# Reading a nanobody's interface with a LysM domain protein

The starting design was a 121-residue nanobody that met its target with all three CDR loops. The target was a LysM peptidoglycan-binding domain-containing protein from Nocardiaceae, possibly just one domain of it. All structures and binding outcomes here are computational predictions, not experimental measurements.

Target sequence: MSKKYKVVSGDTLSGLANRFYGDGSLFMVIAIPNDILNPDFIRVGQVLLIPGLSQKYRVTVGDTLSSVAEQFYGDCSMDALIAAANHLSVNDDLSFGQVLRIPDL

Starting nanobody: QVQLQESGGGLVQAGGSLRLSCAASGRQLTYYAVGWFRQAPGTEREFVAAITWRGGTTYYADSVKGRFTISIDKAKNTVYLQMNSLKPEDTAVYYCAASYVGVRESWASYWGQGTQVTVSS

Predicted structure:
Amino acid sequence: MSKKYKVVSGDTLSGLANRFYGDGSLFMVIAIPNDILNPDFIRVGQVLLIPGLSQKYRVTVGDTLSSVAEQFYGDCSMDALIAAANHLSVNDDLSFGQVLRIPDL
Amino acid sequence: QVQLQESGGGLVQAGGSLRLSCAASGRQLTYYAVGWFRQAPGTEREFVAAITWRGGTTYYADSVKGRFTISIDKAKNTVYLQMNSLKPEDTAVYYCAASYVGVRESWASYWGQGTQVTVSS
Repeated sequence: MSKKYKVVSGDTLSGLANRFYGDGSLFMVIAIPNDILNPDFIRVGQVLLIPGLSQKYRVTVGDTLSSVAEQFYGDCSMDALIAAANHLSVNDDLSFGQVLRIPDL
Repeated sequence: QVQLQESGGGLVQAGGSLRLSCAASGRQLTYYAVGWFRQAPGTEREFVAAITWRGGTTYYADSVKGRFTISIDKAKNTVYLQMNSLKPEDTAVYYCAASYVGVRESWASYWGQGTQVTVSS
């Protein structure tokens, strides 16, 4: 379940990722749904959608990041968000039985 | 799975203008950004400008801000870079790239072949 968060002075996307997810390297999970091109620049007062990360999916034969994105979101370009949540590149192959976090918007 | 094809490069005098096009095909880019990088001989590839497909948010390198404009025509699946007030320092191969957000080369997932821009003094 996603949450809304109003940026305050001193916030960075990596700091927020660390606070909400316990992992600052997940800042792209916040950047992508909020249309942020440069994660070093967020504005005080900007309202960010913070995706939930509790949903998981076990990879089966033939899955790709694009096919999983189509399954969960109806939009294969959401593969970028799944990749970010799992420390993957969109071009990475998936392994049978691999567990993916599926961001909940 | 995404193909990017640049066009519009060429030779132009300093102070002139060019418009680059990047035609995208293959699949949806809704949650991607598309942008331009450039590389002069003997240098590292550097970021120029990017636009988000969904929201139309733009970001420019300081060296081109005010002179270059990036835009998108979603109906044609094409991103444009309007380059005004060109300088010899803008001479480079310009590459179109698609990434899942960001202004860093390492975040790009897809690259075009490049188009040469030459600005003569």

Numbering runs sequentially along each chain, without an antibody scheme. CDR1 lay against the target's Cys76 to Ala80, and CDR2 met its Asp35 and Leu37. CDR3 covered the helix carrying target Phe27, Met28 and Ile32, and reached target Asp40 and Asn91. Every swap was made in the nanobody, on the best design so far, and judged against that design.

## Arg27 to Ser

With this CDR1 swap, the nanobody was expected to be a much weaker binder. Arg27 had formed a salt bridge with target Asp79 and rested against target Cys76, hydrogen-bonding to its backbone. The variant could not be placed reliably, probably because serine has neither the reach nor the charge to anchor there.

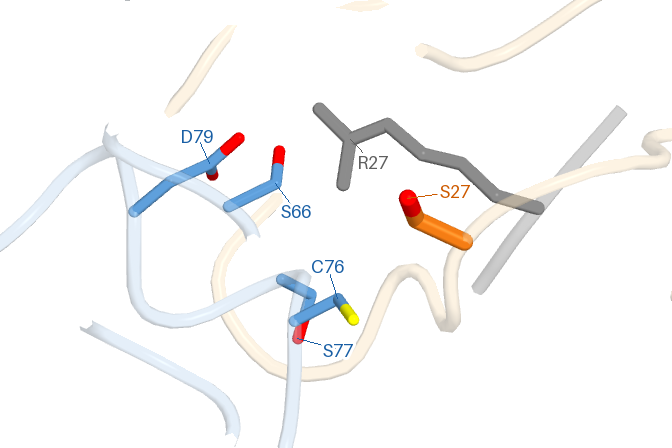
Arg27 to Ser near target Cys76 and Asp79, with the old side chain gray, the new one orange and target residues blue. Throughout, dashed lines are the polar contacts of just the one model drawn; the text goes by what most predictions agree on, which may be fewer bonds.

## Tyr31 to Ile, Arg54 to Tyr and Tyr100 to Gly

These swaps, one per CDR, gave what was expected to be a far weaker binder. Tyr31 had touched target Ile32 and Met78, Arg54 had hydrogen-bonded to the target backbone, and Tyr100 had lain against target Met28, Ile32, Ala80 and Val90. The nanobody shifted to a different pose, where Ile31 and Gly100 made no lasting contact and Tyr54 only grazed the target. No single swap could be blamed.

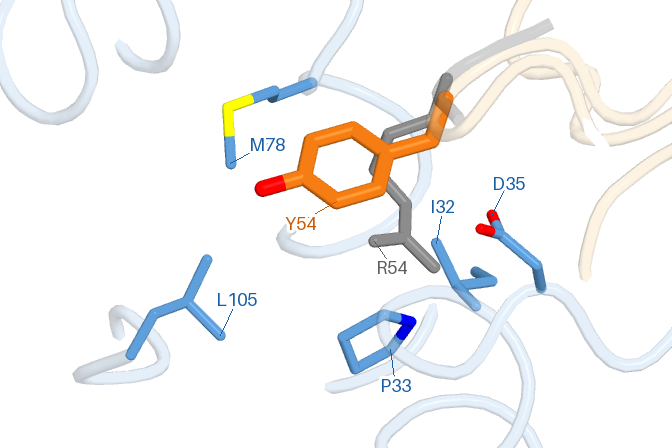
Arg54 to Tyr near target Ile32, Pro33 and Asp35, with the old binder laid onto the new pose.

## Leu29 to Asp, Ser109 to Leu and Tyr110 to Ser

A much weaker binder was expected from this combination, and no dependable pose emerged. Leu29 in CDR1 had brushed target Ser77. In CDR3, Tyr110 had brushed target Asn91, to which the backbone of Ser109 hydrogen-bonded. Such light contacts hardly explained the result, so the swaps may have disturbed the loops themselves.

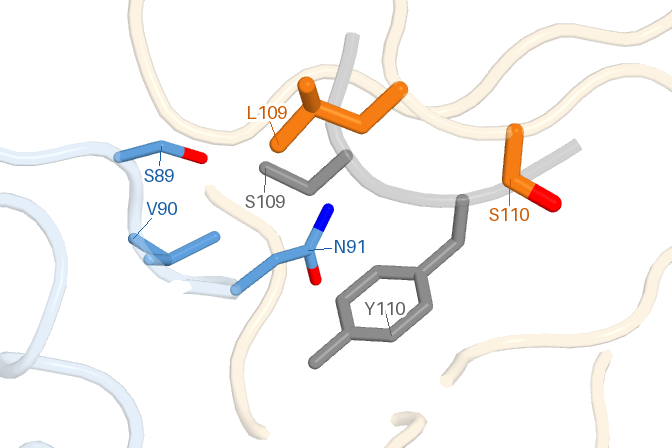
Ser109 to Leu and Tyr110 to Ser near target Ser89, Val90 and Asn91.

## Tyr31 to Leu, Arg54 to Ser and Gly56 to Lys

This design, altered in CDR1 and CDR2, was expected to be a far weaker binder. It gave up Tyr31's ring and Arg54's long hydrogen-bonding side chain, and added bulk where Gly56 had skimmed target Asp35. Its placement was uncertain, and the three effects could not be separated.

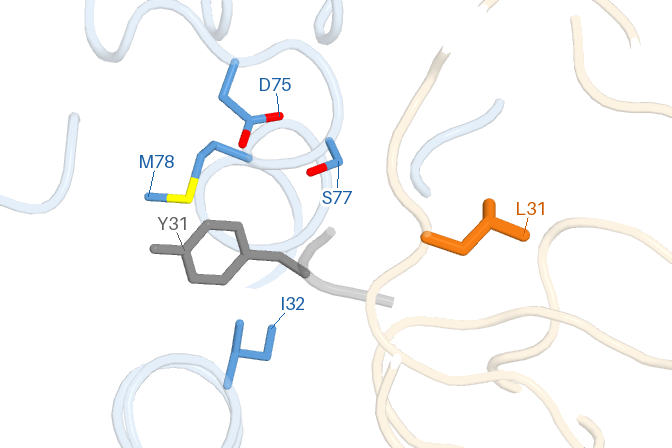
Tyr31 to Leu near target Ile32, Ser77 and Met78, with the variant laid onto the earlier design's pose.

## Gly102 to Ser

Adding a side chain at this CDR3 position was expected to make a weaker binder. Gly102 had formed a backbone-to-backbone hydrogen bond with target Leu37, which serine merely grazed. Nanobody Tyr59 and Trp107 also lost contacts. Glycine's small size or flexibility probably let the two backbones meet.

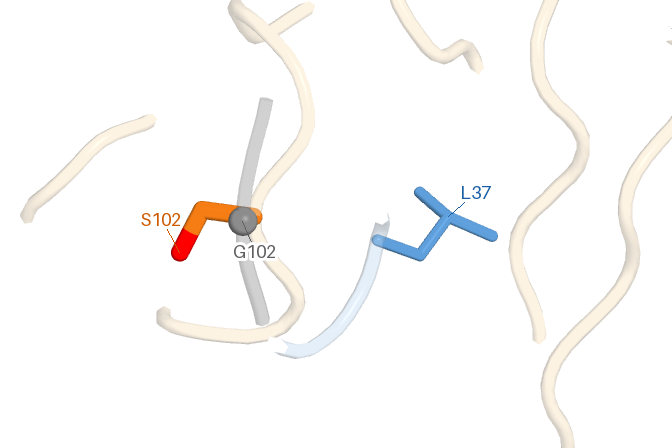
Gly102 to Ser beside target Leu37.

## Tyr31 to Arg

Arginine here in CDR1 was expected to yield a much weaker binder. Tyr31 had leaned on target Ile32 and Met78 while its backbone hydrogen-bonded to target Ser77. The variant found no convincing pose, suggesting that a flexible, charged side chain was a poor substitute for a ring on this greasy patch.

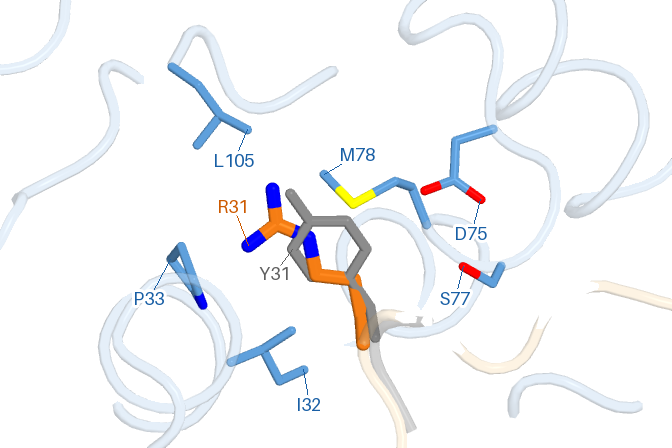
Tyr31 to Arg near target Ile32, Ser77 and Met78.

## Ala33 to Gly, Ile51 to Gly and Trp107 to Tyr

Together these swaps were expected to produce a weaker binder. Positions 33 in CDR1 and 51 in CDR2 only skimmed target Leu37, before and after. In CDR3, Trp107 had covered target Phe27, Met28 and Pro39, whereas tyrosine kept only Phe27. Nanobody Tyr31, Ala50 and Thr52 lost contacts too. The smaller ring may have mattered, but two new glycines could also have loosened the fold.

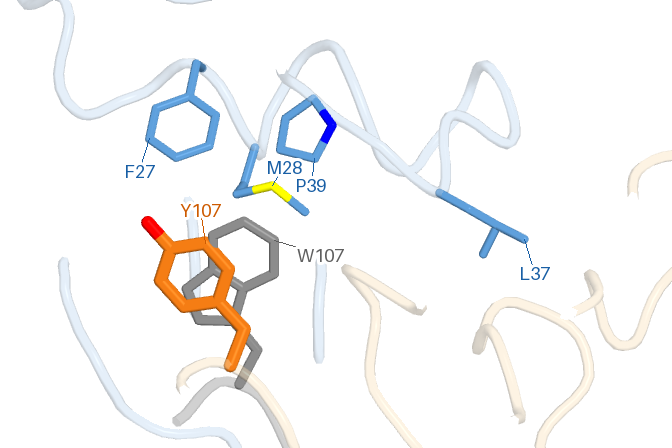
Trp107 to Tyr near target Phe27, Met28 and Pro39.

## Tyr59 to Ser

After this CDR2 swap, the nanobody was expected to be about as strong a binder as before. Tyr59 had touched target Leu37, Asn38 and Phe41 and hydrogen-bonded to Asn38. Serine kept only Leu37, and nanobody Trp107 slipped off target Phe27. The ring's contacts apparently contributed little. The starting design remained the best design so far.

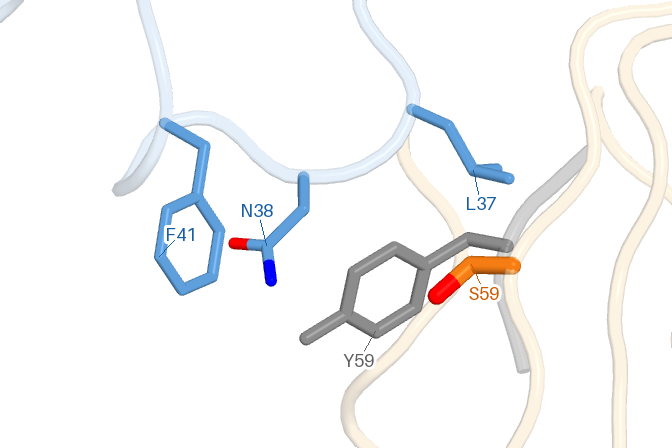
Tyr59 to Ser near target Leu37, Asn38 and Phe41.

## Tyr31 to Trp, Thr52 to Ser and Tyr59 to Thr

This trio was expected to be a stronger binder and became the best design so far. In CDR1, Trp31 kept its hold on target Ser77 and Met78, traded target Ile32 for Pro33, and added a hydrogen bond to target Asp75. Tryptophan offers both a broad ring and an NH donor, which seemed to suit this spot.

In CDR2, Ser52 retained the hydrogen bond to target Asp35 but shed threonine's packing, and Thr59 touched only target Leu37. Nearby, nanobody Arg54 settled against target Asp35, and Thr57 met target Leu37 as Ala50 left it. Trp31 was a plausible source of the gain, but was never tested alone.

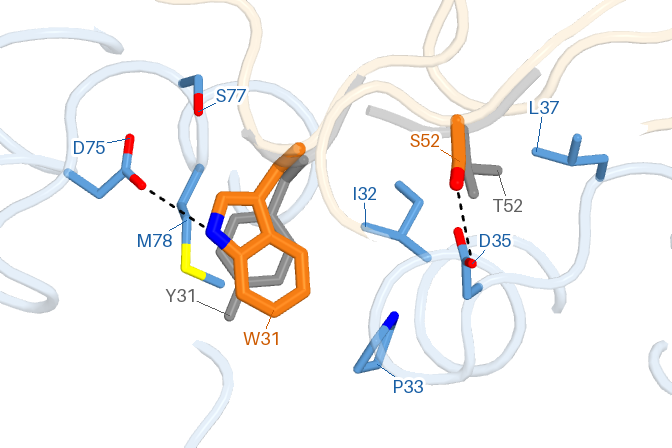
Tyr31 to Trp and Thr52 to Ser near target Pro33, Asp35, Asp75 and Met78.

## Thr59 to Phe

Returning a ring to this CDR2 position was expected to make neither a stronger nor a weaker binder. Phenylalanine added target Asn38 and Phe41 to threonine's contact with Leu37, while nanobody Tyr32, Tyr100 and Ser109 lost contacts elsewhere. Position 59 again looked tolerant, and threonine stayed.

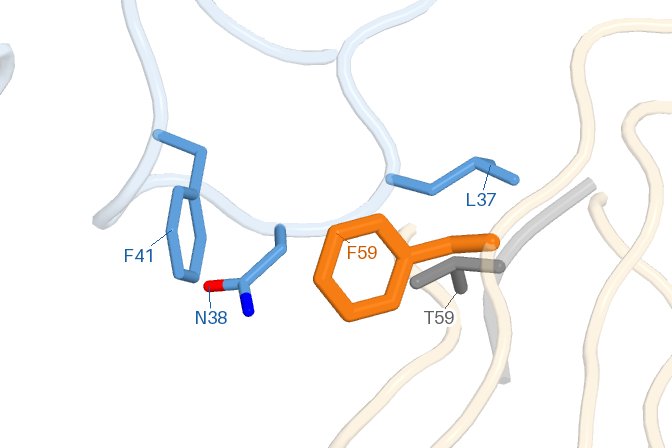
Thr59 to Phe near target Leu37, Asn38 and Phe41.

## Arg54 to Met

A weaker binder was expected from this CDR2 swap. Arg54 had hydrogen-bonded to the backbone of target Ile32 and formed a salt bridge with target Asp35. Methionine made no persistent contact. It is long but uncharged and donates no side-chain hydrogen bonds, so arginine's polar tip was probably what counted.

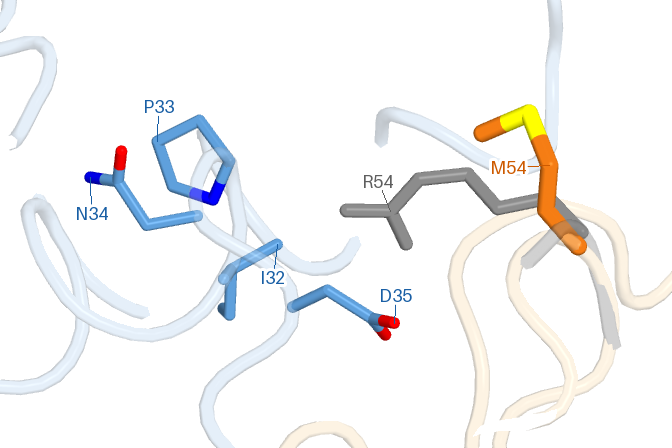
Arg54 to Met near target Ile32, Pro33 and Asp35.

## Tyr100 to Gly

Removing this CDR3 side chain was expected to give a stronger binder, and the result became the best design so far. Tyr100 had touched target Ile32, Ala80, Ala83 and Val90 and hydrogen-bonded to Val90's backbone. Glycine only brushed Ile32 and Ala80. Nanobody Tyr110 gained a hydrogen bond to target Asn91, but Arg54 lost its salt bridge and Val101 left target Leu37.

The contacts did not explain the gain, though glycine may have let the loop relax. The same swap had appeared earlier in a poorly rated triple, a reminder that a group's result says little about each member.

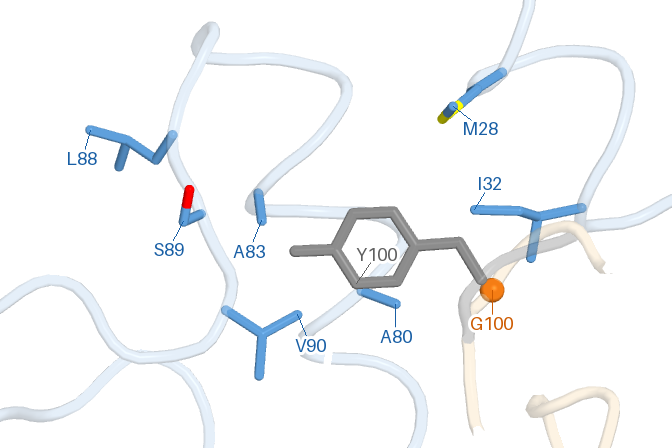
Tyr100 to Gly near target Ile32, Ala80, Ala83 and Val90.

## Leu29 to Phe, Ser52 to Gln and Thr59 to Ala

These CDR1 and CDR2 swaps were expected to leave a far weaker binder, and the model could not place it reliably. Leu29 had grazed target Ser77, Ser52 had hydrogen-bonded to target Asp35, and Thr59 had touched target Leu37. Since position 59 had tolerated a small residue, crowding at 29 or 52 seemed the likelier cause, though neither was isolated.

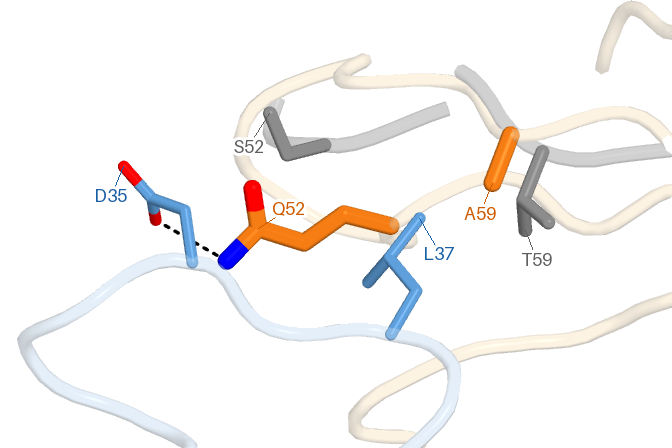
Ser52 to Gln and Thr59 to Ala near target Asp35 and Leu37.

## Val101 to Ser

With serine at this CDR3 position, the design was expected to be a weaker binder. Valine had nestled against target Met28, Ile32 and Pro39, whereas serine made only glancing contacts. The backbone hydrogen bond to target Leu37 passed from nanobody Gly102 to Val103. A small polar group probably filled this hydrophobic patch poorly.

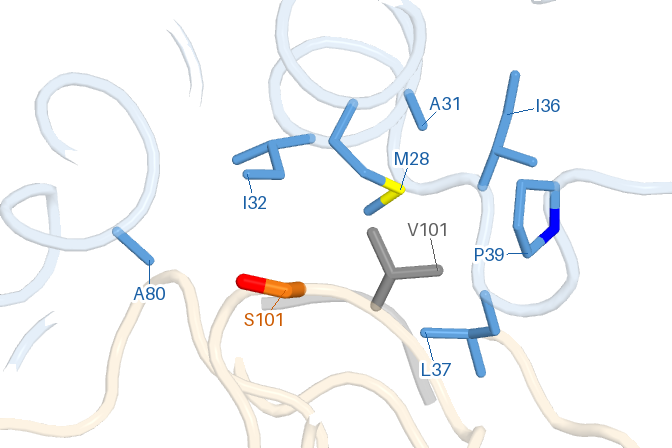
Val101 to Ser near target Met28, Ile32 and Pro39.

## Val101 to Ile

Isoleucine in the same place was expected to give an equally good binder, more or less. It kept target Met28 and Pro39 and exchanged Ile32 for Ala31, while nanobody Arg54 regained its salt bridge. The patch seemed to accept either branched hydrophobic residue, and valine was retained.

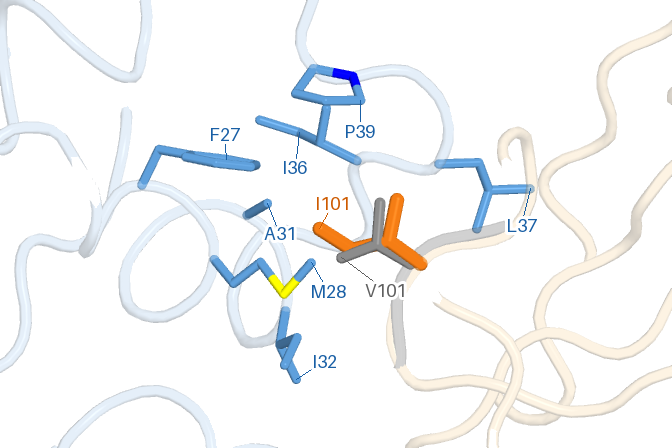
Val101 to Ile near target Met28, Ala31, Ile32 and Pro39.

## Trp31 to Arg

This CDR1 swap was expected to make a much weaker binder. Trp31 had lain against target Pro33, Ser77 and Met78 and hydrogen-bonded to target Asp75. Arginine might in principle pair with that aspartate, yet no trustworthy pose appeared. As with Tyr31 to Arg, losing the ring was the likely problem.

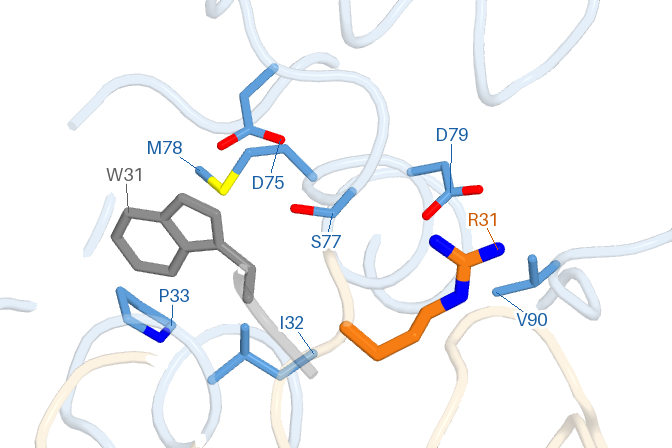
Trp31 to Arg near target Pro33, Asp75 and Met78, with the variant laid onto the earlier design's pose.

## The final design

The best design overall carried Tyr31 to Trp, Thr52 to Ser, Tyr59 to Thr and Tyr100 to Gly. It was expected to be a much stronger binder than the start, and its interface was modelled with confidence.

Final nanobody: QVQLQESGGGLVQAGGSLRLSCAASGRQLTWYAVGWFRQAPGTEREFVAAISWRGGTTTYADSVKGRFTISIDKAKNTVYLQMNSLKPEDTAVYYCAASGVGVRESWASYWGQGTQVTVSS

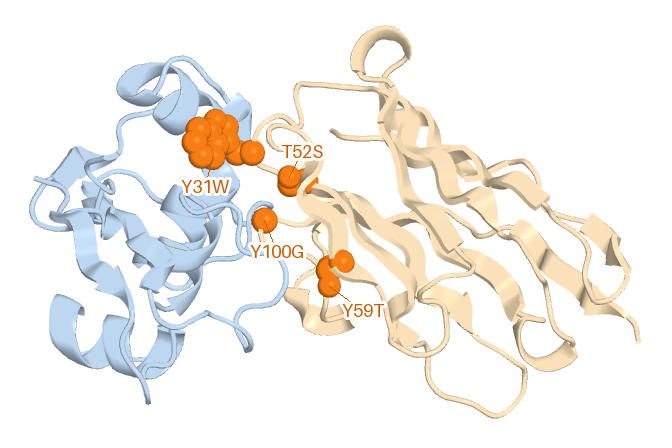
The final complex, with the target pale blue, the nanobody pale orange and side chains differing from the start as orange spheres.

## What this target wants

In CDR1, the predictions favored Arg27 reaching target Asp79 and an aromatic residue at 31 beside target Met78, with tryptophan in the best design. In CDR2, they favored Arg54 donating hydrogen bonds to the target backbone at Ile32 and Pro33. Small hydroxyl residues at 52 and 57 bonded to target Asp35, though their roles were not tested singly.

In CDR3, the predictions favored valine or isoleucine at 101 against target Met28 and Pro39, flanked by glycines at 100 and 102. Trp107 covered target Phe27, Met28 and Pro39, and Arg104 paired with target Asp40, but neither was varied alone.

The predictions argued against serine at 27, 101 or 102, arginine at 31 and methionine at 54. Extra contacts were not enough by themselves: a ring at 59 brought no predicted benefit, and the ring at 100 was better removed.